Student: What surface does the binder cover on this TF-B3 domain-containing protein from Theobroma cacao?

Target: MREVFVKKVSTVKDKEKGLRISSKEGNLDLLPKGNCELRVQSESGELDLELIQADGDSCIIRGKGWRDFIRHYDLGATVTLYLDDNGSYKLQAGI

Starting binder, a 70-residue minibinder: NNEEEDDWDEETDRMFNQMMDSFDELVGAEQPISELDKNSPLYKKYMAALKRFRKLRKKKRLLKKKKKKQ

Structure prediction before any mutation:
Amino acid sequence: MREVFVKKVSTVKDKEKGLRISSKEGNLDLLPKGNCELRVQSESGELDLELIQADGDSCIIRGKGWRDFIRHYDLGATVTLYLDDNGSYKLQAGI
Amino acid sequence: NNEEEDDWDEETDRMFNQMMDSFDELVGAEQPISELDKNSPLYKKYMAALKRFRKLRKKKRLLKKKKKKQ
């Protein structure tokens, strides 16, 4: 299982508008290129996240699936996305 | 973790948030990203905000590169 990104959710806008991920927070080569829905497994069940390309090679994780997942966590929580050997994504959050 | 990293000043934050607000308006009815109407006023508004954000980011990266070489 490989770590795709790790980032702390620091603001309400991160939760409501989306979490921006840059190469400093992860290995973005492990994500699909372009704008798409990203299916992930989580404690909240299977979710579809919006993956939006931003400037350079950065991206934004957002949408209803993101909000449904992150609403269960307080600001300061660290979000980690994993990619397993089967090509499935797993999303986790915690202290 | 990025604490106060180089590309995230107040101006950039404002422009990023404006861009994402425009996108949120565009997809607000949970439309699939693949089905967005490129001719709609909301799509054009989003694309304009995206272009402004990317232009600002390119400008700030260039200034940062010049500063490091000095």
């Amino acid at each position: 299982m490989r770590e795709v990104f790790v980032k702390k959710v620091s603001t309400v806008k991160d939760k409501e508008k989306g979490l921006r991920i840059s190469s400093k927070e992860g290995n973005l080569d492990l994500l699909p290129k372009g704008n798409c829905e990203l299916r992930v497994q989580s404690e909240s069940g299977e979710l579809d996240l919006e993956l939006i390309q931003a400037d350079g090679d950065s991206c934004i994780i957002r949408g209803k699936g993101w909000r449904d997942f992150i609403r269960h966590y307080d600001l300061g929580a660290t979000v980690t996305l994993y990619l397993d050997d089967n090509g499935s994504y797993k999303l986790q959050a915690g202290i | 973790n990025n604490e106060e990293e180089d590309d995230w000043d107040e101006e950039t934050d404002r422009m990023f948030n404006q861009m994402m607000d425009s996108f949120d308006e565009l997809v607000g009815a949970e439309q699939p990203i693949s089905e967005l109407d490129k001719n709609s006023p909301l799509y054009k508004k989003y694309m304009a905000a995206l272009k402004r954000f990317r232009k600002l980011r390119k400008k700030k990266r260039l200034l940062k590169k010049k500063k490091k070489k000095q």

Tutor: Mostly strands, where the target's I52 and I60 offer hydrophobic surface among the charged R20, E37, D55 and R62, with K13 and K17 on a neighboring helix. All structures and binding outcomes here are predicted, not measured.

Student: Each step is compared with the incumbent, the best design so far. Do the binder swaps N2→S and V27→Y gain or lose affinity?

Tutor: They lose predicted affinity. Both sit in loops: N2 has no steady contact, and V27 grazes the target's E50 and R62. Tyrosine may be too bulky there, but the variant has no reliable pose to check.

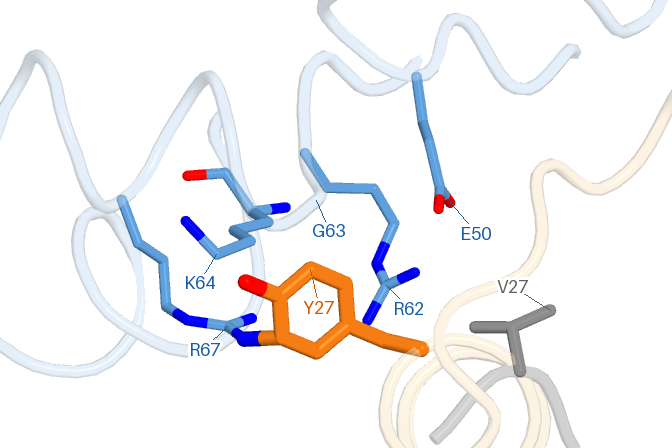
V27→Y near the target's E50 and R62, with the old side chain gray, the new one orange and target residues blue. These views use one predicted model apiece and draw its polar contacts as dashes; a bond that most other predictions lack is treated as absent in the text.

Student: Are F23→L and R54→H an improvement or a regression?

Tutor: A predicted improvement, and both carry forward. In helix 2, the smaller leucine keeps phenylalanine's packing against the target's I52 and R62. In helix 3, histidine shifts a hydrogen bond from the backbone of the target's A54 to that of D55, and packs against both. Either swap could be responsible.

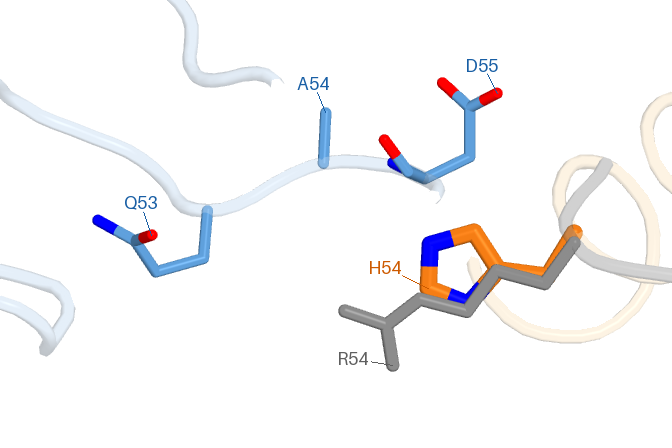
R54→H beside the target's Q53, A54 and D55.

Student: Do D6→W and P32→K strengthen the binder's hold?

Tutor: No, predicted binding weakens. In helix 1, tryptophan replaces a salt bridge to the target's R20 with packing. Loop residue 32 goes from grazing the target's E37 to resting against it, while the binder's R57 stops packing on the target's D55. The lost charge pair may outweigh the new contacts.

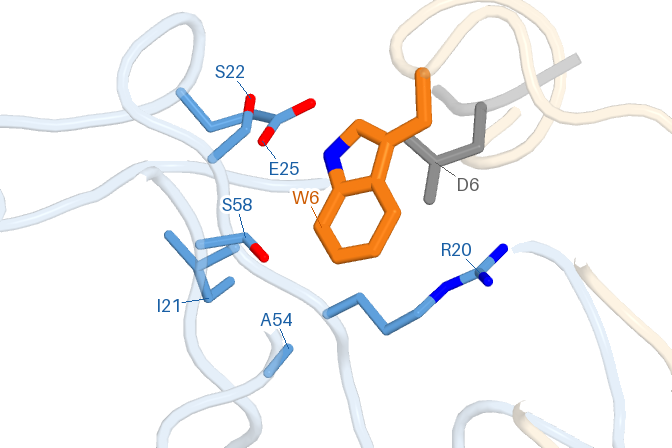
D6→W near the target's R20.

Student: Do L23→Q and I33→Y strengthen binding?

Tutor: No, predicted binding is far weaker, with no dependable pose. Glutamine makes the contact with the target's I52 polar. Loop residue I33 fits against the target's C36, E37 and I52, where a ring may be too large.

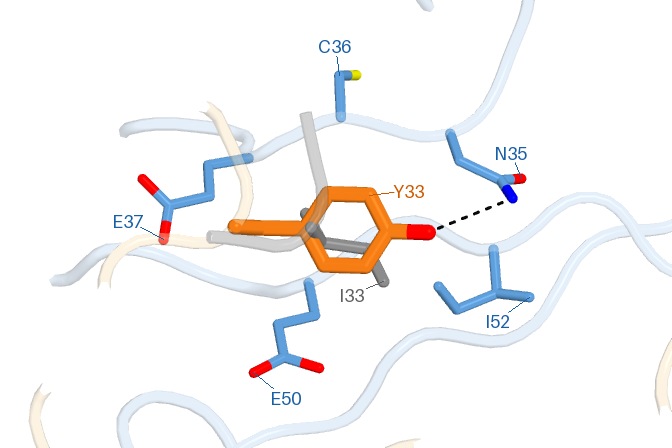
I33→Y by the target's C36, E37 and I52.

Student: Do L23→M, F53→L and R57→Y gain or lose affinity?

Tutor: They lose a great deal in the prediction, and the pose is uncertain. Methionine is more flexible than leucine. In helix 3, F53 and R57 both lie against the target's D55, so losing the ring or arginine's salt bridge could hurt.

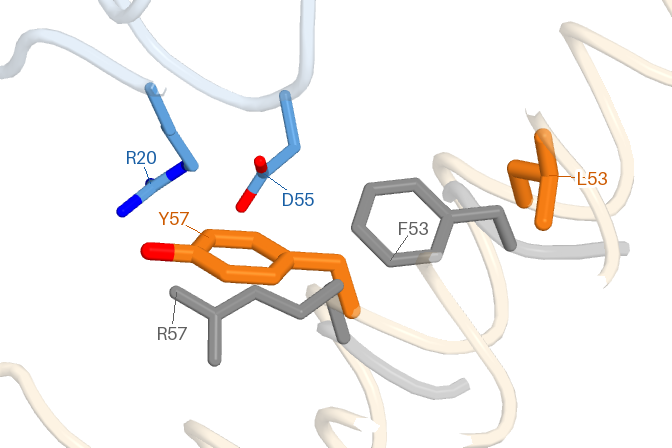
R57→Y and F53→L near the target's R20 and D55.

Student: How do F16→M and M20→Q compare with the incumbent?

Tutor: A large predicted regression, without a trustworthy pose. These helix 2 residues cover the target's I60, with F16 also touching its K13 and M20 its K17. Removing a ring and adding a polar amide probably spoils that hydrophobic cover.

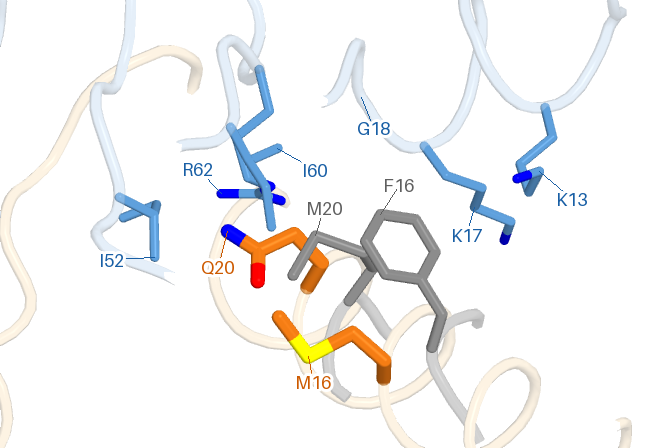
M20→Q and F16→M near the target's K13, K17 and I60.

Student: Do E5→D and F16→V tighten the hold?

Tutor: No, it is predicted to be far weaker, with no settled pose. E5, in helix 1, only brushes the target's K7 and E25. I suspect valine more, as it is short for reaching the target's I60 and less suited to helices.

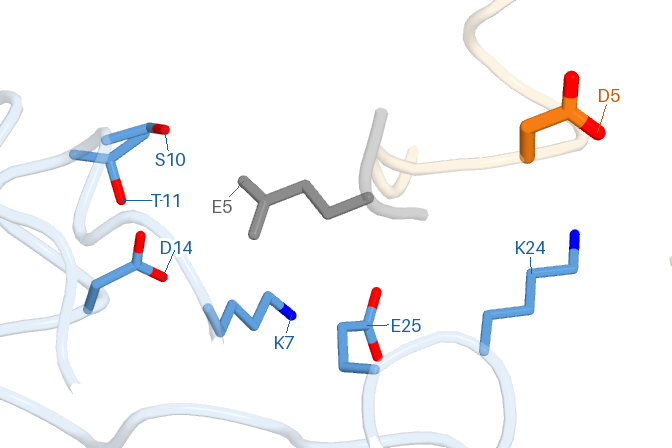
E5→D near the target's K7 and E25.

Student: Is binding stronger with D6→N and Y46→D?

Tutor: No, computed binding falls sharply and no clear pose emerges. Asparagine cannot keep the salt bridge to the target's R20. Y46, in helix 3, hardly touches the target's I52, but aspartate there might disturb the binder's own packing.

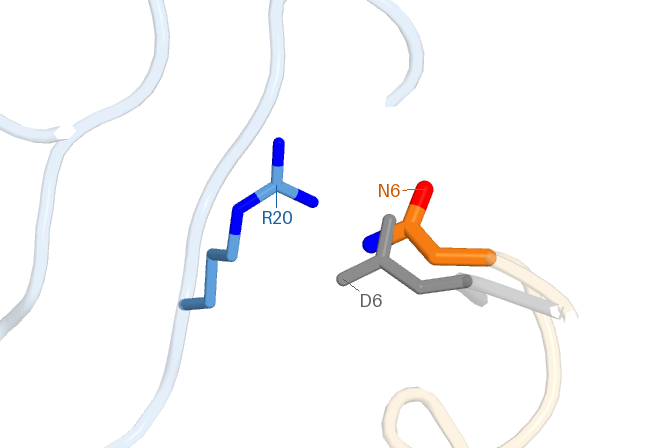
D6→N beside the target's R20.

Student: What happens to affinity with E3→T, F16→D and I33→F?

Tutor: It drops in the prediction, and the pose shifts. Position 3, in helix 1, stays out of contact. D16 still touches the target's I60 and forms a salt bridge with its R20. F33 packs on the target's E37 and E50, giving up C36, I52 and the backbone hydrogen bond to E37. The binder's L23 and F53 lose their packing too, which new contacts apparently cannot offset.

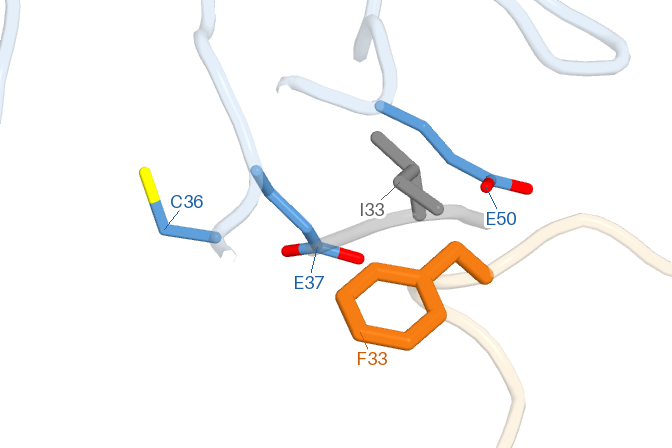
I33→F near the target's C36, E37 and E50.

Student: Are L23→F and F53→D an improvement or a regression?

Tutor: A large predicted regression, leaving the pose unresolved. The starting design accommodates F23, so suspicion falls on D53, which replaces a ring with a negative charge beside the target's negative D55.

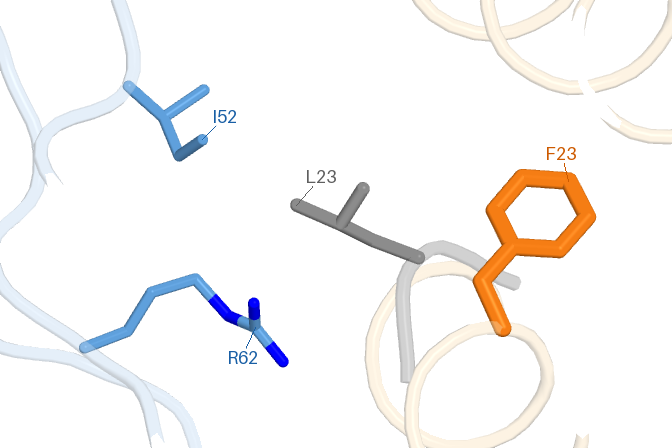
L23→F by the target's I52 and R62.

Student: Does the binder hold on better with E5→D and V27→R?

Tutor: No, far worse in the prediction, with no reliable pose. Arginine might be repelled by the target's R62, but both original residues make only glancing contacts, which explain little.

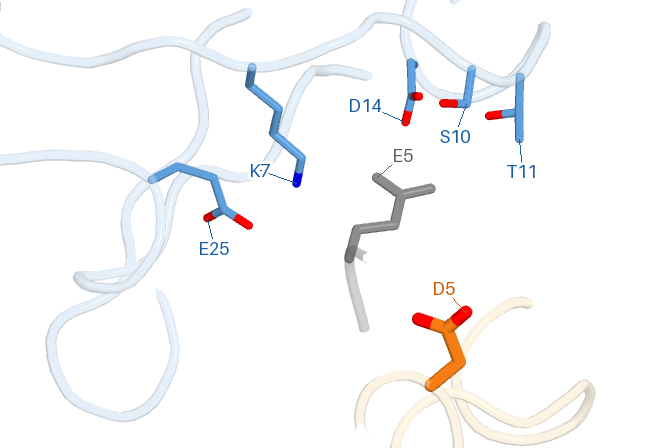
E5→D near the target's K7, S10 and E25.

Student: Do A29→P and F53→Y strengthen binding?

Tutor: Yes, predicted binding is far stronger, and both join the incumbent. Tyrosine keeps the ring against the target's D55, adds a hydrogen bond to it and reaches A54. The binder's E5 and R61 gain salt bridges to the target's R20 and D57, respectively. The hydroxyl is a plausible cause, though proline, without steady contact itself, may help by stiffening its loop.

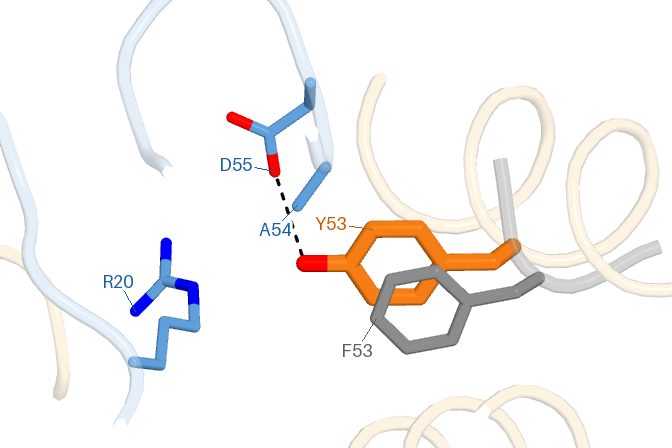
F53→Y beside the target's R20, A54 and D55.

Student: Do P32→N, Y53→E and H54→F gain or lose affinity?

Tutor: They lose heavily, as modelled, and no firm pose remains. Glutamate sets like charge beside the target's D55, phenylalanine's side chain cannot hydrogen-bond to the target's backbone, and removing proline may loosen the loop.

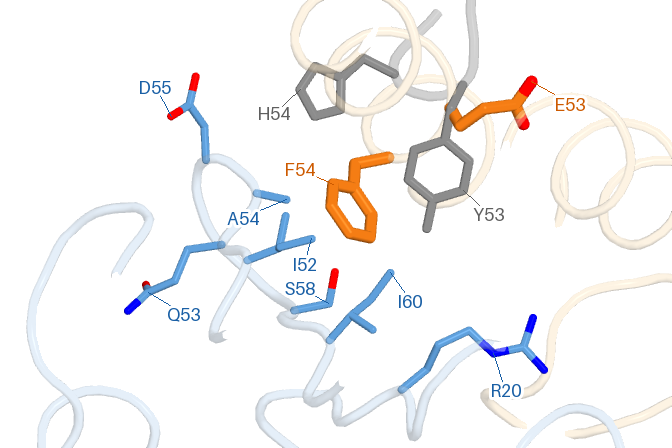
H54→F and Y53→E near the target's A54 and D55.

Student: Are E4→F and S34→L better or worse?

Tutor: A predicted regression. Position 4, in helix 1, has no steady contact either way. Loop residue 34 trades a hydrogen bond to the target's E37 for packing on C36. The binder's I33 also loses its backbone bond to E37, so the loop is probably less well anchored.

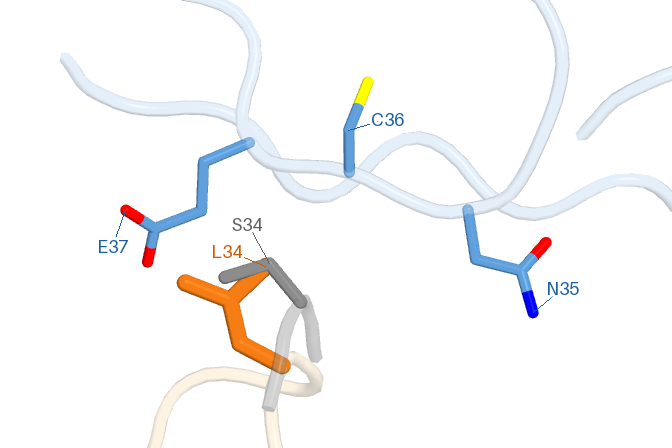
S34→L by the target's N35, C36 and E37.

Student: Do L50→A and Y53→H strengthen the hold?

Tutor: No, it is predicted to weaken greatly, and the pose moves. In helix 3, A50 packs on the target's A54, which leucine only skims. But histidine loses tyrosine's contacts with the target's A54 and D55, merely brushing R20, and the binder's F16 leaves the target's I60. The shorter ring seems a poor substitute.

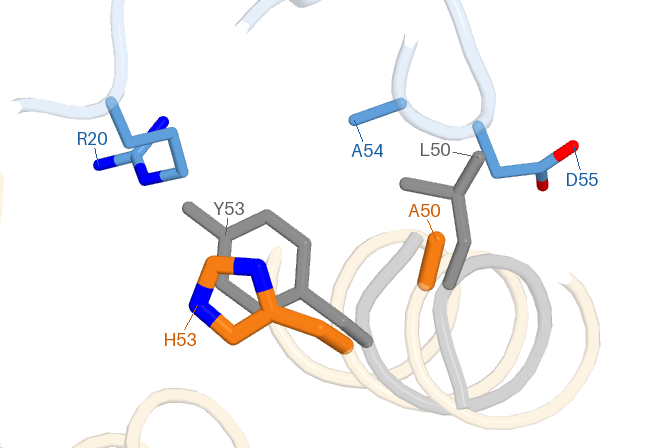
Y53→H and L50→A near the target's R20, A54 and D55.

Student: Is binding stronger with Q31→T, I33→L and H54→R?

Tutor: Yes, predicted binding strengthens, and all three carry forward. Loop residue 31 stays out of contact. Leucine keeps most of isoleucine's packing and the backbone bond to the target's E37, while the restored arginine keeps the hydrogen bond to the backbone of the target's A54. The binder's D13 and F16 gain packing on the target's K13, and M20 on its R62. Helix 2 may sit better, but no single swap can claim that.

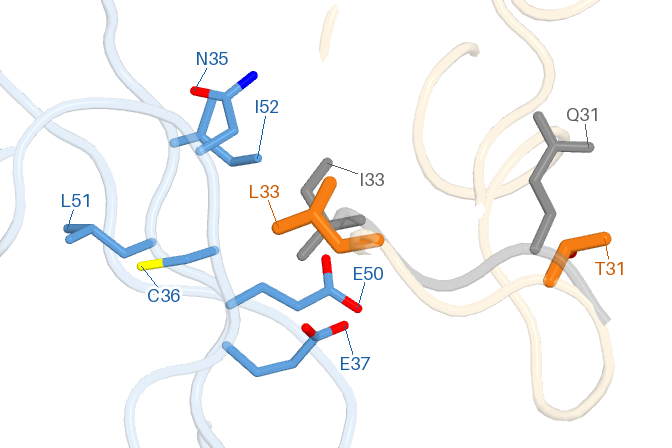
I33→L and Q31→T near the target's N35, C36, E50 and I52.

Student: Do D24→S, E30→D and M47→E gain or lose affinity?

Tutor: They lose much of the predicted affinity. In helix 2, serine reduces a salt bridge with the target's R62 to a hydrogen bond, a likely cost. Positions 30, in a loop, and 47, in helix 3, have no steady contact before or after, yet the binder's L33 loses its backbone bond to the target's E37.

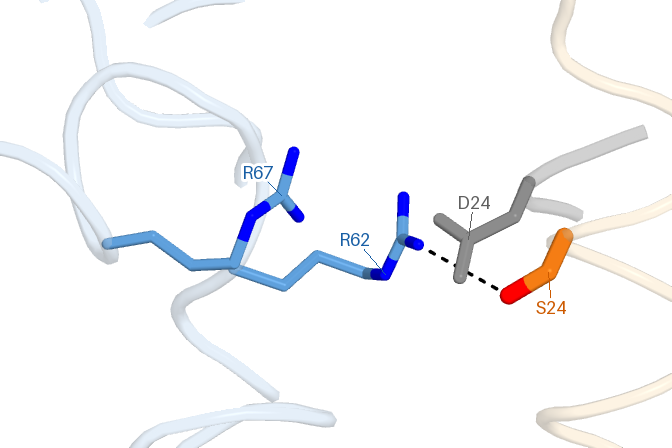
D24→S near the target's R62 and R67.

Student: Are L23→I, D24→S and Y46→F an improvement or a regression?

Tutor: A large predicted regression, with a shifted pose. Isoleucine keeps the target's R62 but loses I52, and serine gives up the R62 salt bridge. Residue 46 still only grazes the target's I52. Both steps containing D24→S fare badly, suggesting the charge matters, though neither isolates it.

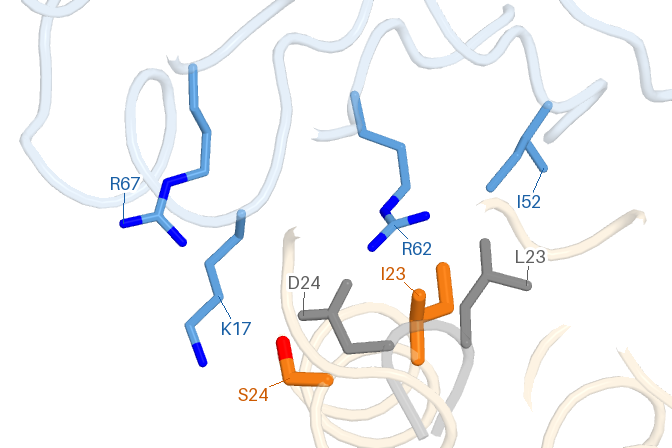
L23→I and D24→S near the target's K17, I52 and R62.

Student: Which design is best overall?

Tutor: The one carrying F23→L, A29→P, Q31→T, I33→L and F53→Y, with R54 restored. Its predicted binding is far better than the start's, and its modelled interface is confident.

Final binder: NNEEEDDWDEETDRMFNQMMDSLDELVGPETPLSELDKNSPLYKKYMAALKRYRKLRKKKRLLKKKKKKQ

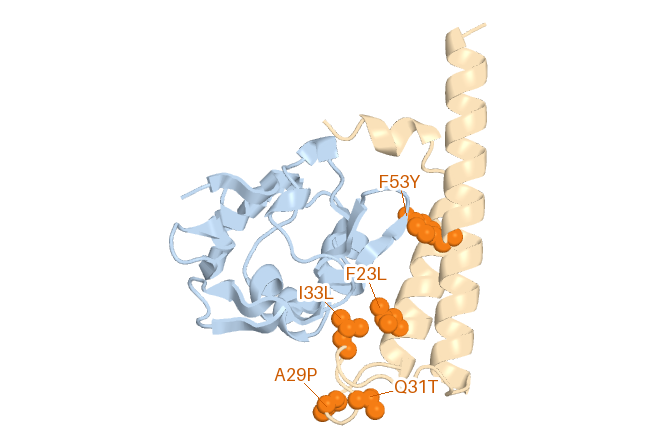
The final complex, with the target pale blue, the binder pale orange and side chains that differ from the start as orange spheres.

Student: What does this target want from a binder?

Tutor: The predictions favor hydrophobic F16, M20 and L23 over the target's I60 and I52, with acidic D21 and D24 pairing with its K17 and R62. At binder position 33 they favor leucine or isoleucine, its backbone bonded to the target's E37. Around the target's D55 they favor tyrosine at 53, a hydrogen-bonding arginine or histidine at 54, and positive R57 and R61.

They disfavor aromatic rings at binder position 33, acids at 53, polar or smaller replacements on helix 2's hydrophobic face, and losing the charge at 24. Since the swaps come in groups, each preference remains an inference.